The starting design was an antibody Fv against a NIPSNAP domain-containing protein from a Gemmatimonadota bacterium. All structures and binding outcomes here were computed, and none was measured.

Target: MMFRIRRYQVVPSKTEAFNDFFLTRLFPVQKRYGARLVGRFQTDDGLQIMAVWVYRSFDHYREVQSLVAEDADSIAAQEYRRQELDPLFTETDESFMTSTVPMALTELSHLEA

Starting design: VH: DVQLQESGPSLVKPSQTLSLTCSVTGDSKTNDDWSWIRKFPGNRLEYMGYVDDDGAKNYNPSLKSRISITRDTSKNQYYLDLNSVTTEDTATYYCANDFLRYWGQGTLVTVSA VL: DIVLTQSPATLSVTPGNSVSLSCRASQSVEKSLHWYQQKSHESPRLLIKFSSKLESGIPSRFSGSGSGTDFTLSINSVETEDFGMYFCQQSNMYPFTFGGGTKLEIK

Co-folded model of the target and the binder:
């Protein structure tokens, strides 16, 4: 398994717009082609966002991104962002990582009572 | 088809910043990673890093404190800045995209006093 | 970083004969290994992606095989245009790495 981490420095006042755009326009297309979201997190002020995705391998990630790039909903979403929402962030980066622990130890569902 | 061409100075002095431009022409590109690779004397190749269409960056950890890769979509260009160069940075520098499918012609940069 | 070791460093062959080039990874890269050709004064050209998938426009005399740590590029009936440097490259783990190359020269 390979994890893709993206980080964003969010334009002040754009956090809600970015989160809504992600949830309604980006995530559904990514999920359609097999990208799996581990989580998407923000700082308390909303000015830094981190998303963690998981893939079988880097090559799986490449395949997913190629399919997303050709998807009509993705193309429309990017045009909408450019016309109506940008700038959403001032800087972004990404890195690719492997897990140091078995996924069973993450146990996210066990924190809810 | 995509065509890439590197440009910039062929000689840089130690401690200065090496700055190169990749000019891109050809068919439209989607979901592309804009990479820099260098080839040292003796045929050793090193992947330096990339910037994607959102401006997300991923740099080789060996260069992370010295490297910056940026883009200007209005000019269809992207750039490499490598700070604090030494003679060990003497290499032929290539830009590439589509996960290293398309490469520029390469430009030799010599770092010498 | 994953180290890719290519052998032999130089391979001399008479045109019409077949050759095999080796790439060995320091740890498993599964099938995420790619092969490039680089002729003098040219940029690298992608030949084989994902161990065995021939890139569009590349002659069918080129083929690749392997998985895990041991990979082979085969050239069936070498032509004079085939001599030059050959590099393997892995994309299983960041940072991406390249092998040291094999020089294919005409005997």
């Amino acid at each position: 398994m390979m994890f893709r981490i993206r980080r964003y420095q969010v334009v002040p006042s754009k956090t809600e717009a970015f989160n809504d755009f992600f949830l309604t326009r980006l995530f559904p297309v990514q999920k359609r082609y097999g990208a799996r979201l581990v989580g998407r997190f923000q700082t308390d002020d909303g000015l830094q966002i981190m998303a963690v995705w998981v893939y079988r391998s880097f090559d799986h990630y490449r395949e997913v991104q190629s399919l997303v790039a050709e998807d009509a909903d993705s193309i429309a979403a990017q045009e909408y962002r450019r016309q109506e929402l940008d700038p959403l962030f001032t800087e972004t980066d990404e890195s690719f990582m492997t897990s140091t622990v078995p996924m069973a130890l993450t146990e996210l569902s066990h924190l809810e009572a | 088809d995509v065509q890439l061409q590197e440009s910039g100075p062929s000689l840089v002095k130690p401690s200065q910043t090496l700055s190169l431009t990749c000019s891109v022409t050809g068919d439209s590109k989607t979901n592309d990673d804009w990479s820099w690779i260098r080839k040292f004397p003796g045929n050793r190749l090193e992947y330096m890093g990339y910037v994607d269409d959102d401006g997300a960056k991923n740099y080789n950890p060996s260069l992370k404190s010295r490297i910056s890769i940026t883009r200007d979509t209005s000019k269809n260009q992207y750039y490499l800045d490598l700070n604090s160069v030494t003679t060990e940075d003497t290499a032929t520098y290539y830009c590439a995209n589509d996960f290293l499918r398309y490469w520029g012609q390469g430009t030799l940069v010599t770092v010498s006093a | 970083d994953i180290v890719l070791t290519q052998s032999p460093a130089t391979l001399s062959v008479t045109p019409g004969n077949s050759v095999s080039l080796s790439c060995r990874a320091s740890q498993s890269v599964e099938k995420s290994l790619h092969w490039y050709q680089q002729k003098s004064h040219e940029s690298p050209r992608l030949l084989i992606k994902f161990s065995s998938k021939l890139e569009s426009g590349i002659p069918s005399r080129f083929s690749g095989s392997g998985s895990g740590t041991d990979f082979t590029l085969s050239i069936n009936s070498v032509e004079t245009e085939d001599f030059g440097m050959y590099f393997c490259q892995q994309s299983n783990m960041y940072p991406f790495t390249f092998g040291g190359g094999t020089k294919l020269e005409i005997k």

Numbering runs sequentially along each chain. Binder residues are marked VH or VL, and unmarked residues are the target's.

CDR-H2 lay against the target's strands, where VH Asp52 and VH Asp54 formed salt bridges with Arg6, and VH Asp54 also reached helical Arg81. VH Phe99 and the VL aromatics gathered around the helix bearing Phe58, Asp59 and Arg62.

## Variant 1

According to the structural model, serine in place of VH Lys29 left binding essentially unaffected. Neither side chain touched the target consistently, and the starting design remained the running best.

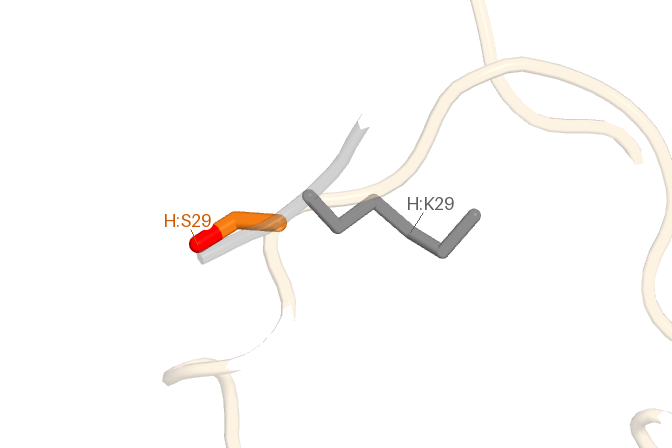
Serine in place of VH Lys29, with no target residue close enough to draw; close-ups show old side chains gray, new ones orange and target residues blue. These views use one predicted model apiece and draw its polar contacts as dashes; the description keeps to bonds found in a majority of the models.

## Variant 2

With serine in place of VL Lys31, the binder was predicted to outperform the running best, and the edit was kept. Both residues only grazed Asp59, so local contacts don't explain the gain. Elsewhere, VH Phe99 gained a backbone hydrogen bond to Arg62, VH Ala56 packed against Glu94, and VH Asp33 no longer sat near that like charge.

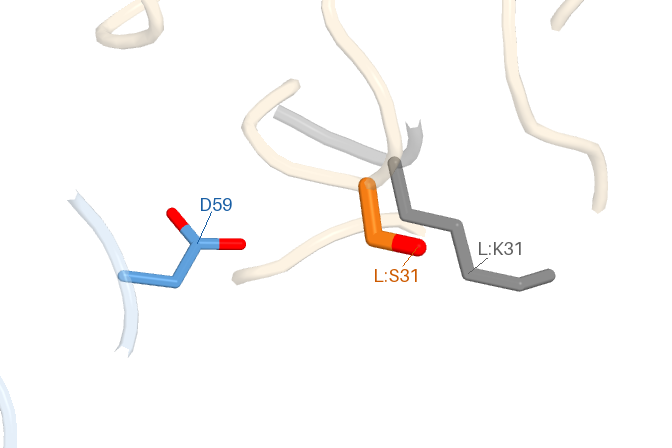
Serine in place of VL Lys31, beside Asp59.

## Variant 3

Once asparagine went in place of VH Asp54, aspartate of VH Gly55, arginine of VH Ala56 and asparagine of VL Lys53, the predicted interaction was severely undermined. No reliable pose emerged. Removing the acid that bridged Arg6 and Arg81 while adding a positive charge nearby was a plausible cause.

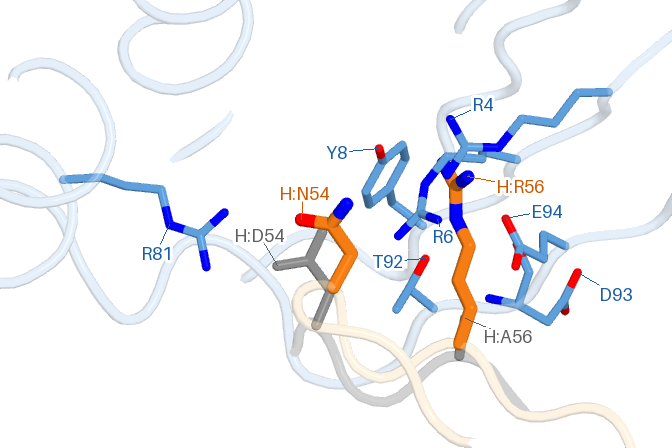
VH Asn54 and VH Arg56 overlaid on the earlier pose, near Arg6, Arg81 and Glu94.

## Variant 4

In the model, glutamate in place of VH Asp52, leucine in place of both VH Ala56 and VH Phe99, and tyrosine in place of VL Phe50 decreased binding sharply. The complex could not be placed confidently. Glutamate kept the charge that paired with Arg6 but changed its reach, while both phenylalanines against Arg62 were altered too.

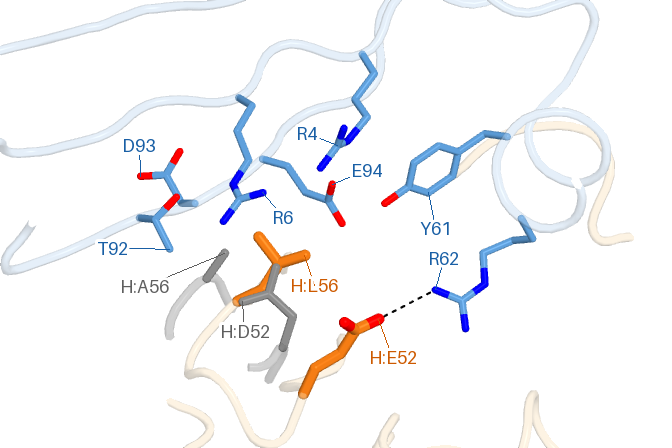
VH Glu52 and VH Leu56, near Arg6, Thr92 and Glu94.

## Variant 5

With serine in place of VH Asn58, phenylalanine in place of VH Asp98, and leucine in place of both VH Phe99 and VL Tyr94, the binder was predicted to underperform the running best. The pose shifted. VH Phe98 took up packing on Phe58 and Arg62, but VH Leu99 only brushed Arg62, which VL Phe50 also stopped packing against. Moving the ring along by one position apparently did not compensate.

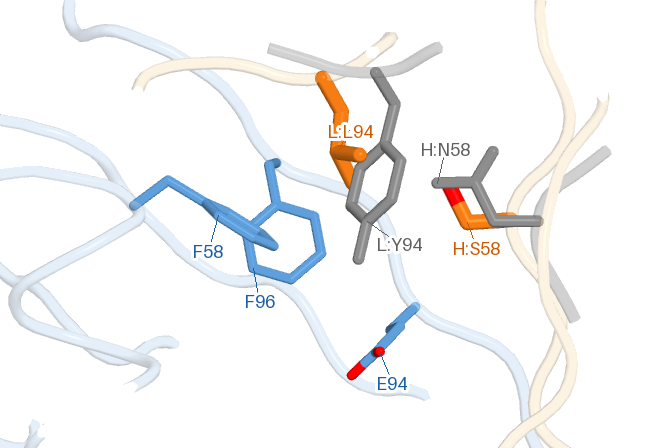
VL Leu94 and VH Ser58, near Phe58, Glu94 and Phe96.

## Variant 6

Once histidine went in place of VH Tyr50, isoleucine of VH Asp54, arginine of VL Ser32 and phenylalanine of VL Tyr94, the modelled interaction was badly weakened. No dependable pose remained. Isoleucine could not pair with Arg6 or Arg81, and arginine may have been too bulky where serine had hydrogen-bonded to Asp59.

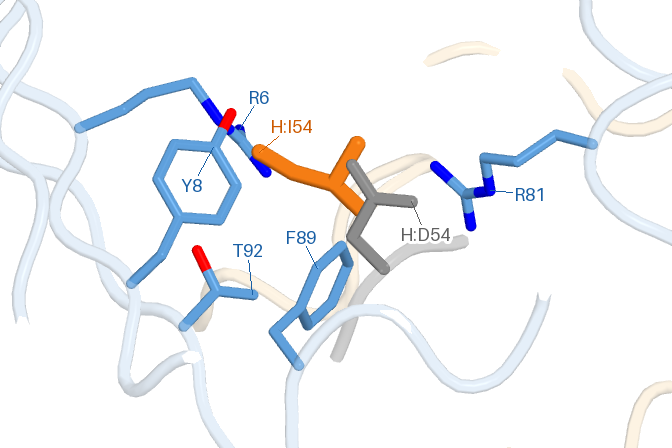
VH Ile54 overlaid on the earlier pose, near Arg6, Arg81 and Phe89.

## Variant 7

According to the model, asparagine in place of both VH Asp32 and VH Tyr50, with isoleucine in place of VL Phe50, increased binding. All three edits were carried forward.

Oddly, each site gave something up. VH Asn32 packed on Gln65 instead of hydrogen-bonding to it, VH Asn50 lost Glu94, and VL Ile50 lost the ring's packing on Asp59 and Arg62. New hydrogen bonds, from VH Asn58 to Glu94 and VH Asp98 to Ser66, may have outweighed those losses.

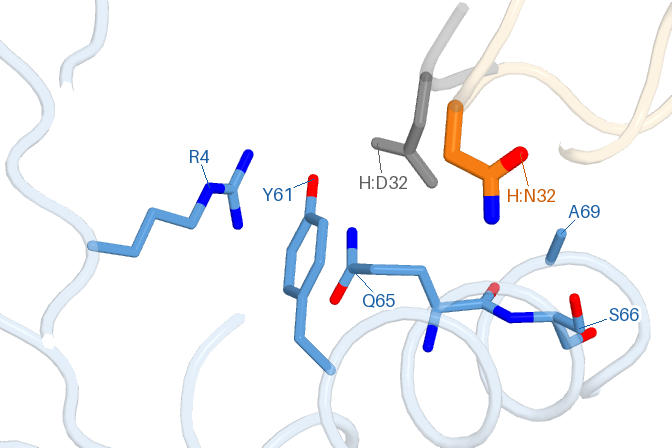
Asparagine in place of VH Asp32, near Tyr61, Gln65 and Ser66.

## Variant 8

With aspartate in place of VH Ser28, serine of VH Asp52, asparagine of VH Asp98 and leucine of VH Phe99, the binder was predicted to fall far below the running best. Its pose was uncertain. The edits removed both a salt-bridge partner for Arg6 and the ring against Tyr61 and Arg62, so either patch could have suffered.

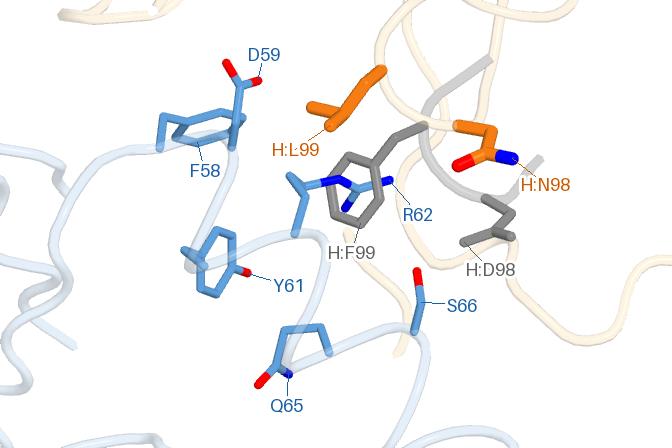
VH Asn98 and VH Leu99, near Tyr61, Arg62 and Ser66.

## Variant 9

Once valine went in place of VH Ala56, tyrosine in place of VH Asn58, and leucine in place of both VH Asp98 and VL Tyr94, the computed interaction was greatly undermined. No convincing pose was found. The residues making the two newly gained hydrogen bonds were gone, and valine may have crowded the stretch from Thr92 to Glu94.

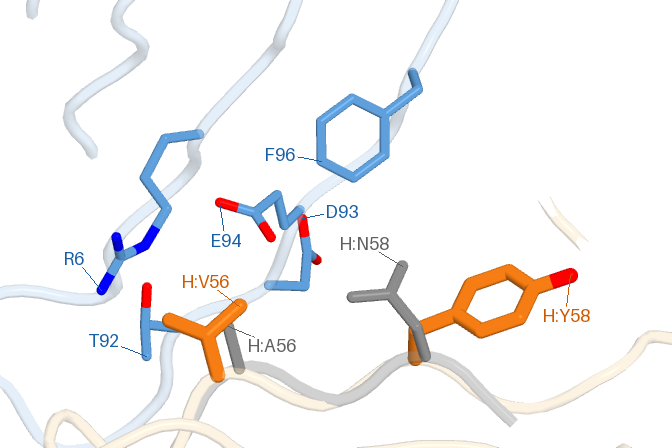
VH Val56 and VH Tyr58, near Thr92, Asp93 and Glu94.

## Variant 10

Serine in place of VH Lys29, tyrosine of VH Asp53 and phenylalanine of VL Ile50 decreased modelled binding steeply. Yet all three gained packing: VH Ser29 on Ile75, VH Tyr53 on Gln78, and VL Phe50 on Asp59 and Arg62. One possible cost was that VH Arg71 now sat near the like-charged Arg81.

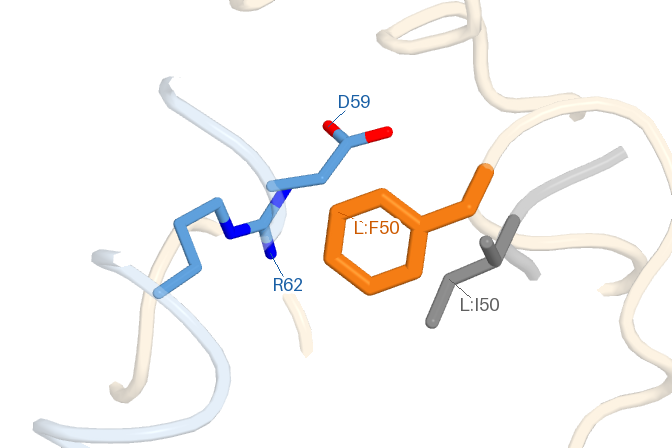
Phenylalanine in place of VL Ile50, beside Asp59 and Arg62.

## Variant 11

With tyrosine in place of VH Ser28, serine of VH Lys29, glutamate of VH Asp33 and phenylalanine of VL Ile50, the binder was predicted to outperform the running best. All four edits were kept.

VH Glu33 formed a salt bridge with Arg62, probably because it reached farther than aspartate, which had made no steady contact. VL Phe50 packed on Arg62, Glu63 and Ser66, while VH Tyr28 and VH Ser29 skimmed Ile75 and Arg82. VH Asp53 gained a backbone hydrogen bond to Arg81 and VH Asp54 a hydrogen bond to Tyr8, though VH Asp98 lost Ser66. Two edits were shared with variant 10, so the difference lay among VH positions 28, 33 and 53.

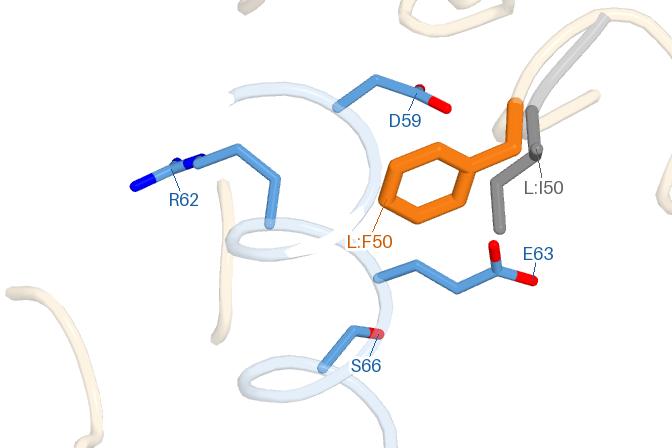
Phenylalanine in place of VL Ile50, with the old binder overlaid on the new pose, near Arg62, Glu63 and Ser66.

## Variant 12

Once glutamate went in place of VH Ser29, tyrosine of VH Asn58 and serine of VL Tyr94, the predicted interaction was weakened. VH Tyr58 lost the hydrogen bond to Glu94, and VH Ala56 came away from Asp93 and Glu94. VL Ser94, presumably too small, no longer covered Phe58 and Phe96.

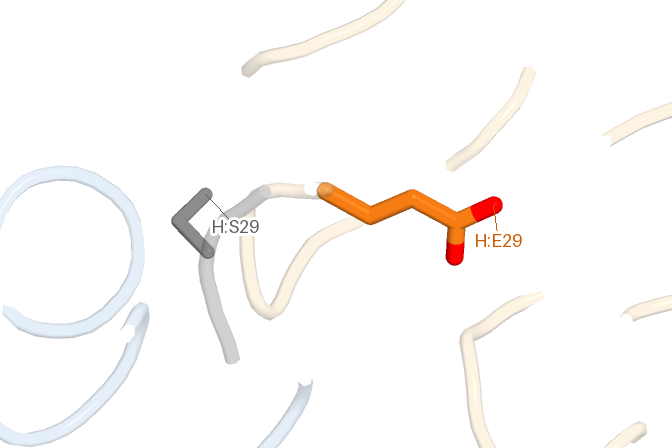
Glutamate in place of VH Ser29, with the old binder overlaid on the new pose and no target residue close enough to draw.

## Variant 13

According to the model, tyrosine in place of both VH Asn50 and VH Asp53, with arginine in place of VH Leu100, decreased binding heavily. The pose moved, and VH Tyr50 regained Glu94 while VH Asn58 lost it. VH Tyr53 traded hydrogen bonds with Gln78 and Arg81 for glancing contacts, and VH Arg100 sat near the like-charged Arg62.

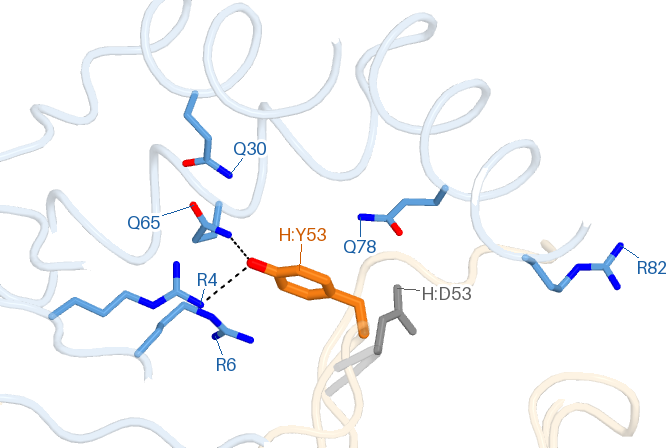
Tyrosine in place of VH Asp53, near Arg4, Arg6 and Gln78.

## Variant 14

With only arginine in place of VH Leu100, the binder roughly matched the running best in the prediction, and the edit was not kept. Leucine had made no steady contact, and arginine again approached Arg62. That seemed tolerable, pointing to the tyrosines as the likelier trouble in variant 13.

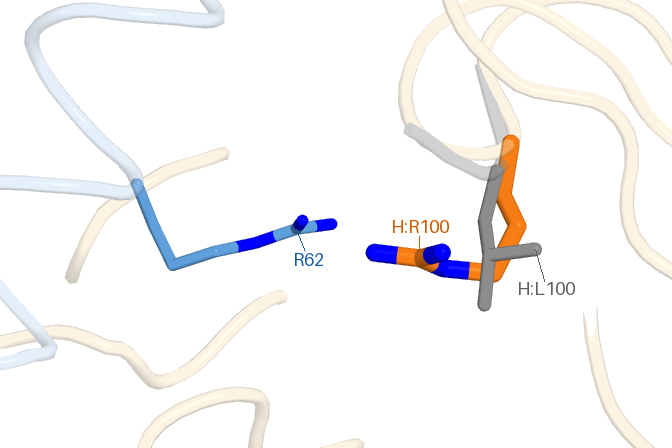
Arginine in place of VH Leu100, beside Arg62.

## Variant 15

Once arginine went in place of VH Thr30, lysine of VH Gly55, phenylalanine of VL Ser31 and asparagine of VL Ser32, the modelled interaction was severely undermined. No trustworthy pose resulted. All four side chains grew, so crowding was plausible, including where VL Ser32 had hydrogen-bonded to Asp59.

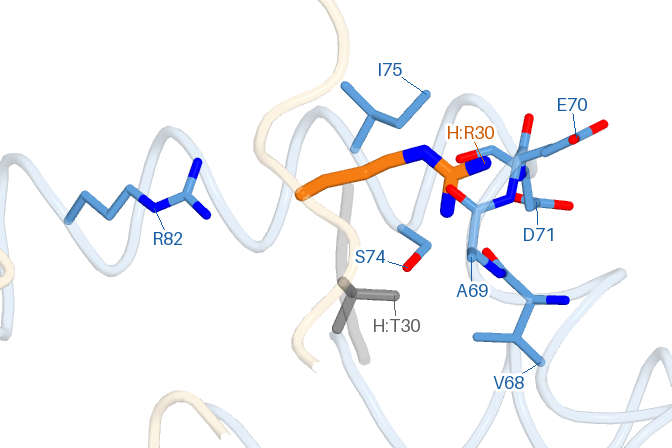
VH Arg30 overlaid on the earlier pose, near Ala69, Ile75 and Arg82.

## Variant 16

Tyrosine in place of VH Arg101, with leucine in place of VH Tyr28, VL Asn92 and VL Tyr94, decreased predicted binding sharply. The pose shifted, and VH Tyr101 exchanged a salt bridge with Glu70 for packing and a hydrogen bond on Arg62. VH Glu33 lost its bridge to that arginine, perhaps displaced, and VL Leu94 held Phe96 but not Phe58.

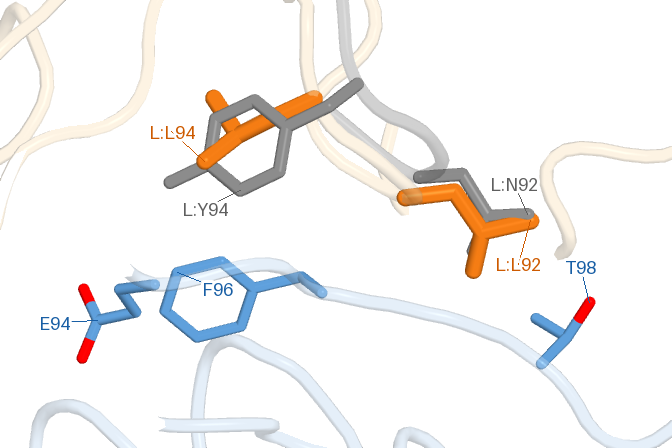
VL Leu92 and VL Leu94, with the old binder overlaid on the new pose, near Glu94, Phe96 and Thr98.

## Variant 17

With asparagine in place of VH Thr30, arginine of VH Asp53, tyrosine of VH Asp54 and leucine of VL Tyr94, the binder was predicted to underperform the running best by a wide margin. VH Arg53 hydrogen-bonded to Ser74 instead of Gln78 and Arg81. VH Tyr54 packed on Gln78, Arg81 and Phe89, but the salt bridges to Arg6 and Arg81 were gone. Packing was apparently a poor substitute for charge pairing here.

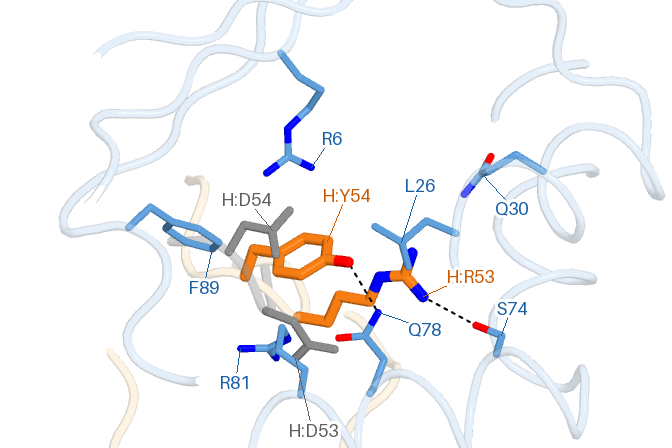
VH Arg53 and VH Tyr54, near Arg6, Gln78 and Arg81.

## What this target wants

Variant 11 was the best overall, with a confidently modelled interface and far better predicted binding than the start. It carried VH Tyr28, VH Ser29, VH Asn32, VH Glu33, VH Asn50 and VL Ser31, with VL Phe50 restored.

Final design: VH: DVQLQESGPSLVKPSQTLSLTCSVTGDYSTNNEWSWIRKFPGNRLEYMGNVDDDGAKNYNPSLKSRISITRDTSKNQYYLDLNSVTTEDTATYYCANDFLRYWGQGTLVTVSA VL: DIVLTQSPATLSVTPGNSVSLSCRASQSVESSLHWYQQKSHESPRLLIKFSSKLESGIPSRFSGSGSGTDFTLSINSVETEDFGMYFCQQSNMYPFTFGGGTKLEIK

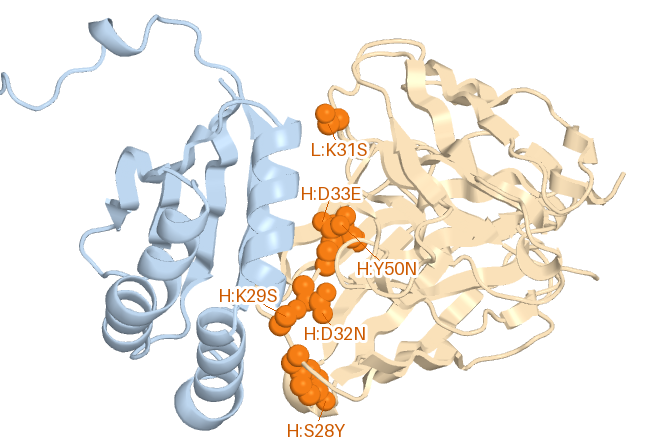
The final complex, target pale blue and binder pale orange, with side chains that differ from the start as orange spheres.

Most edits came in groups, so preferences at single positions are inferences. The predictions favor aspartates at VH 52, 53 and 54, facing Arg6, Tyr8, Gln78 and Arg81. Beside them, they favor small residues at VH 55 and 56 along the Thr92 strand, and asparagine at VH 58 to hydrogen-bond with Glu94.

On the helical side, they favor glutamate at VH 33 and phenylalanine at VH 99 against Arg62, arginine at VH 101 for Glu70, and serines at VL 31 and 32 beside Asp59. Tyrosine at VL 94 covered Phe58 and Phe96, whereas VL 50 accepted either phenylalanine or isoleucine in improved designs.

The changes to avoid, by these predictions, are replacing the CDR-H2 aspartates, enlarging VH 55, VH 56 or VL 32, and shrinking VH Phe99 or VL Tyr94. Added packing alone did not reliably improve predicted binding.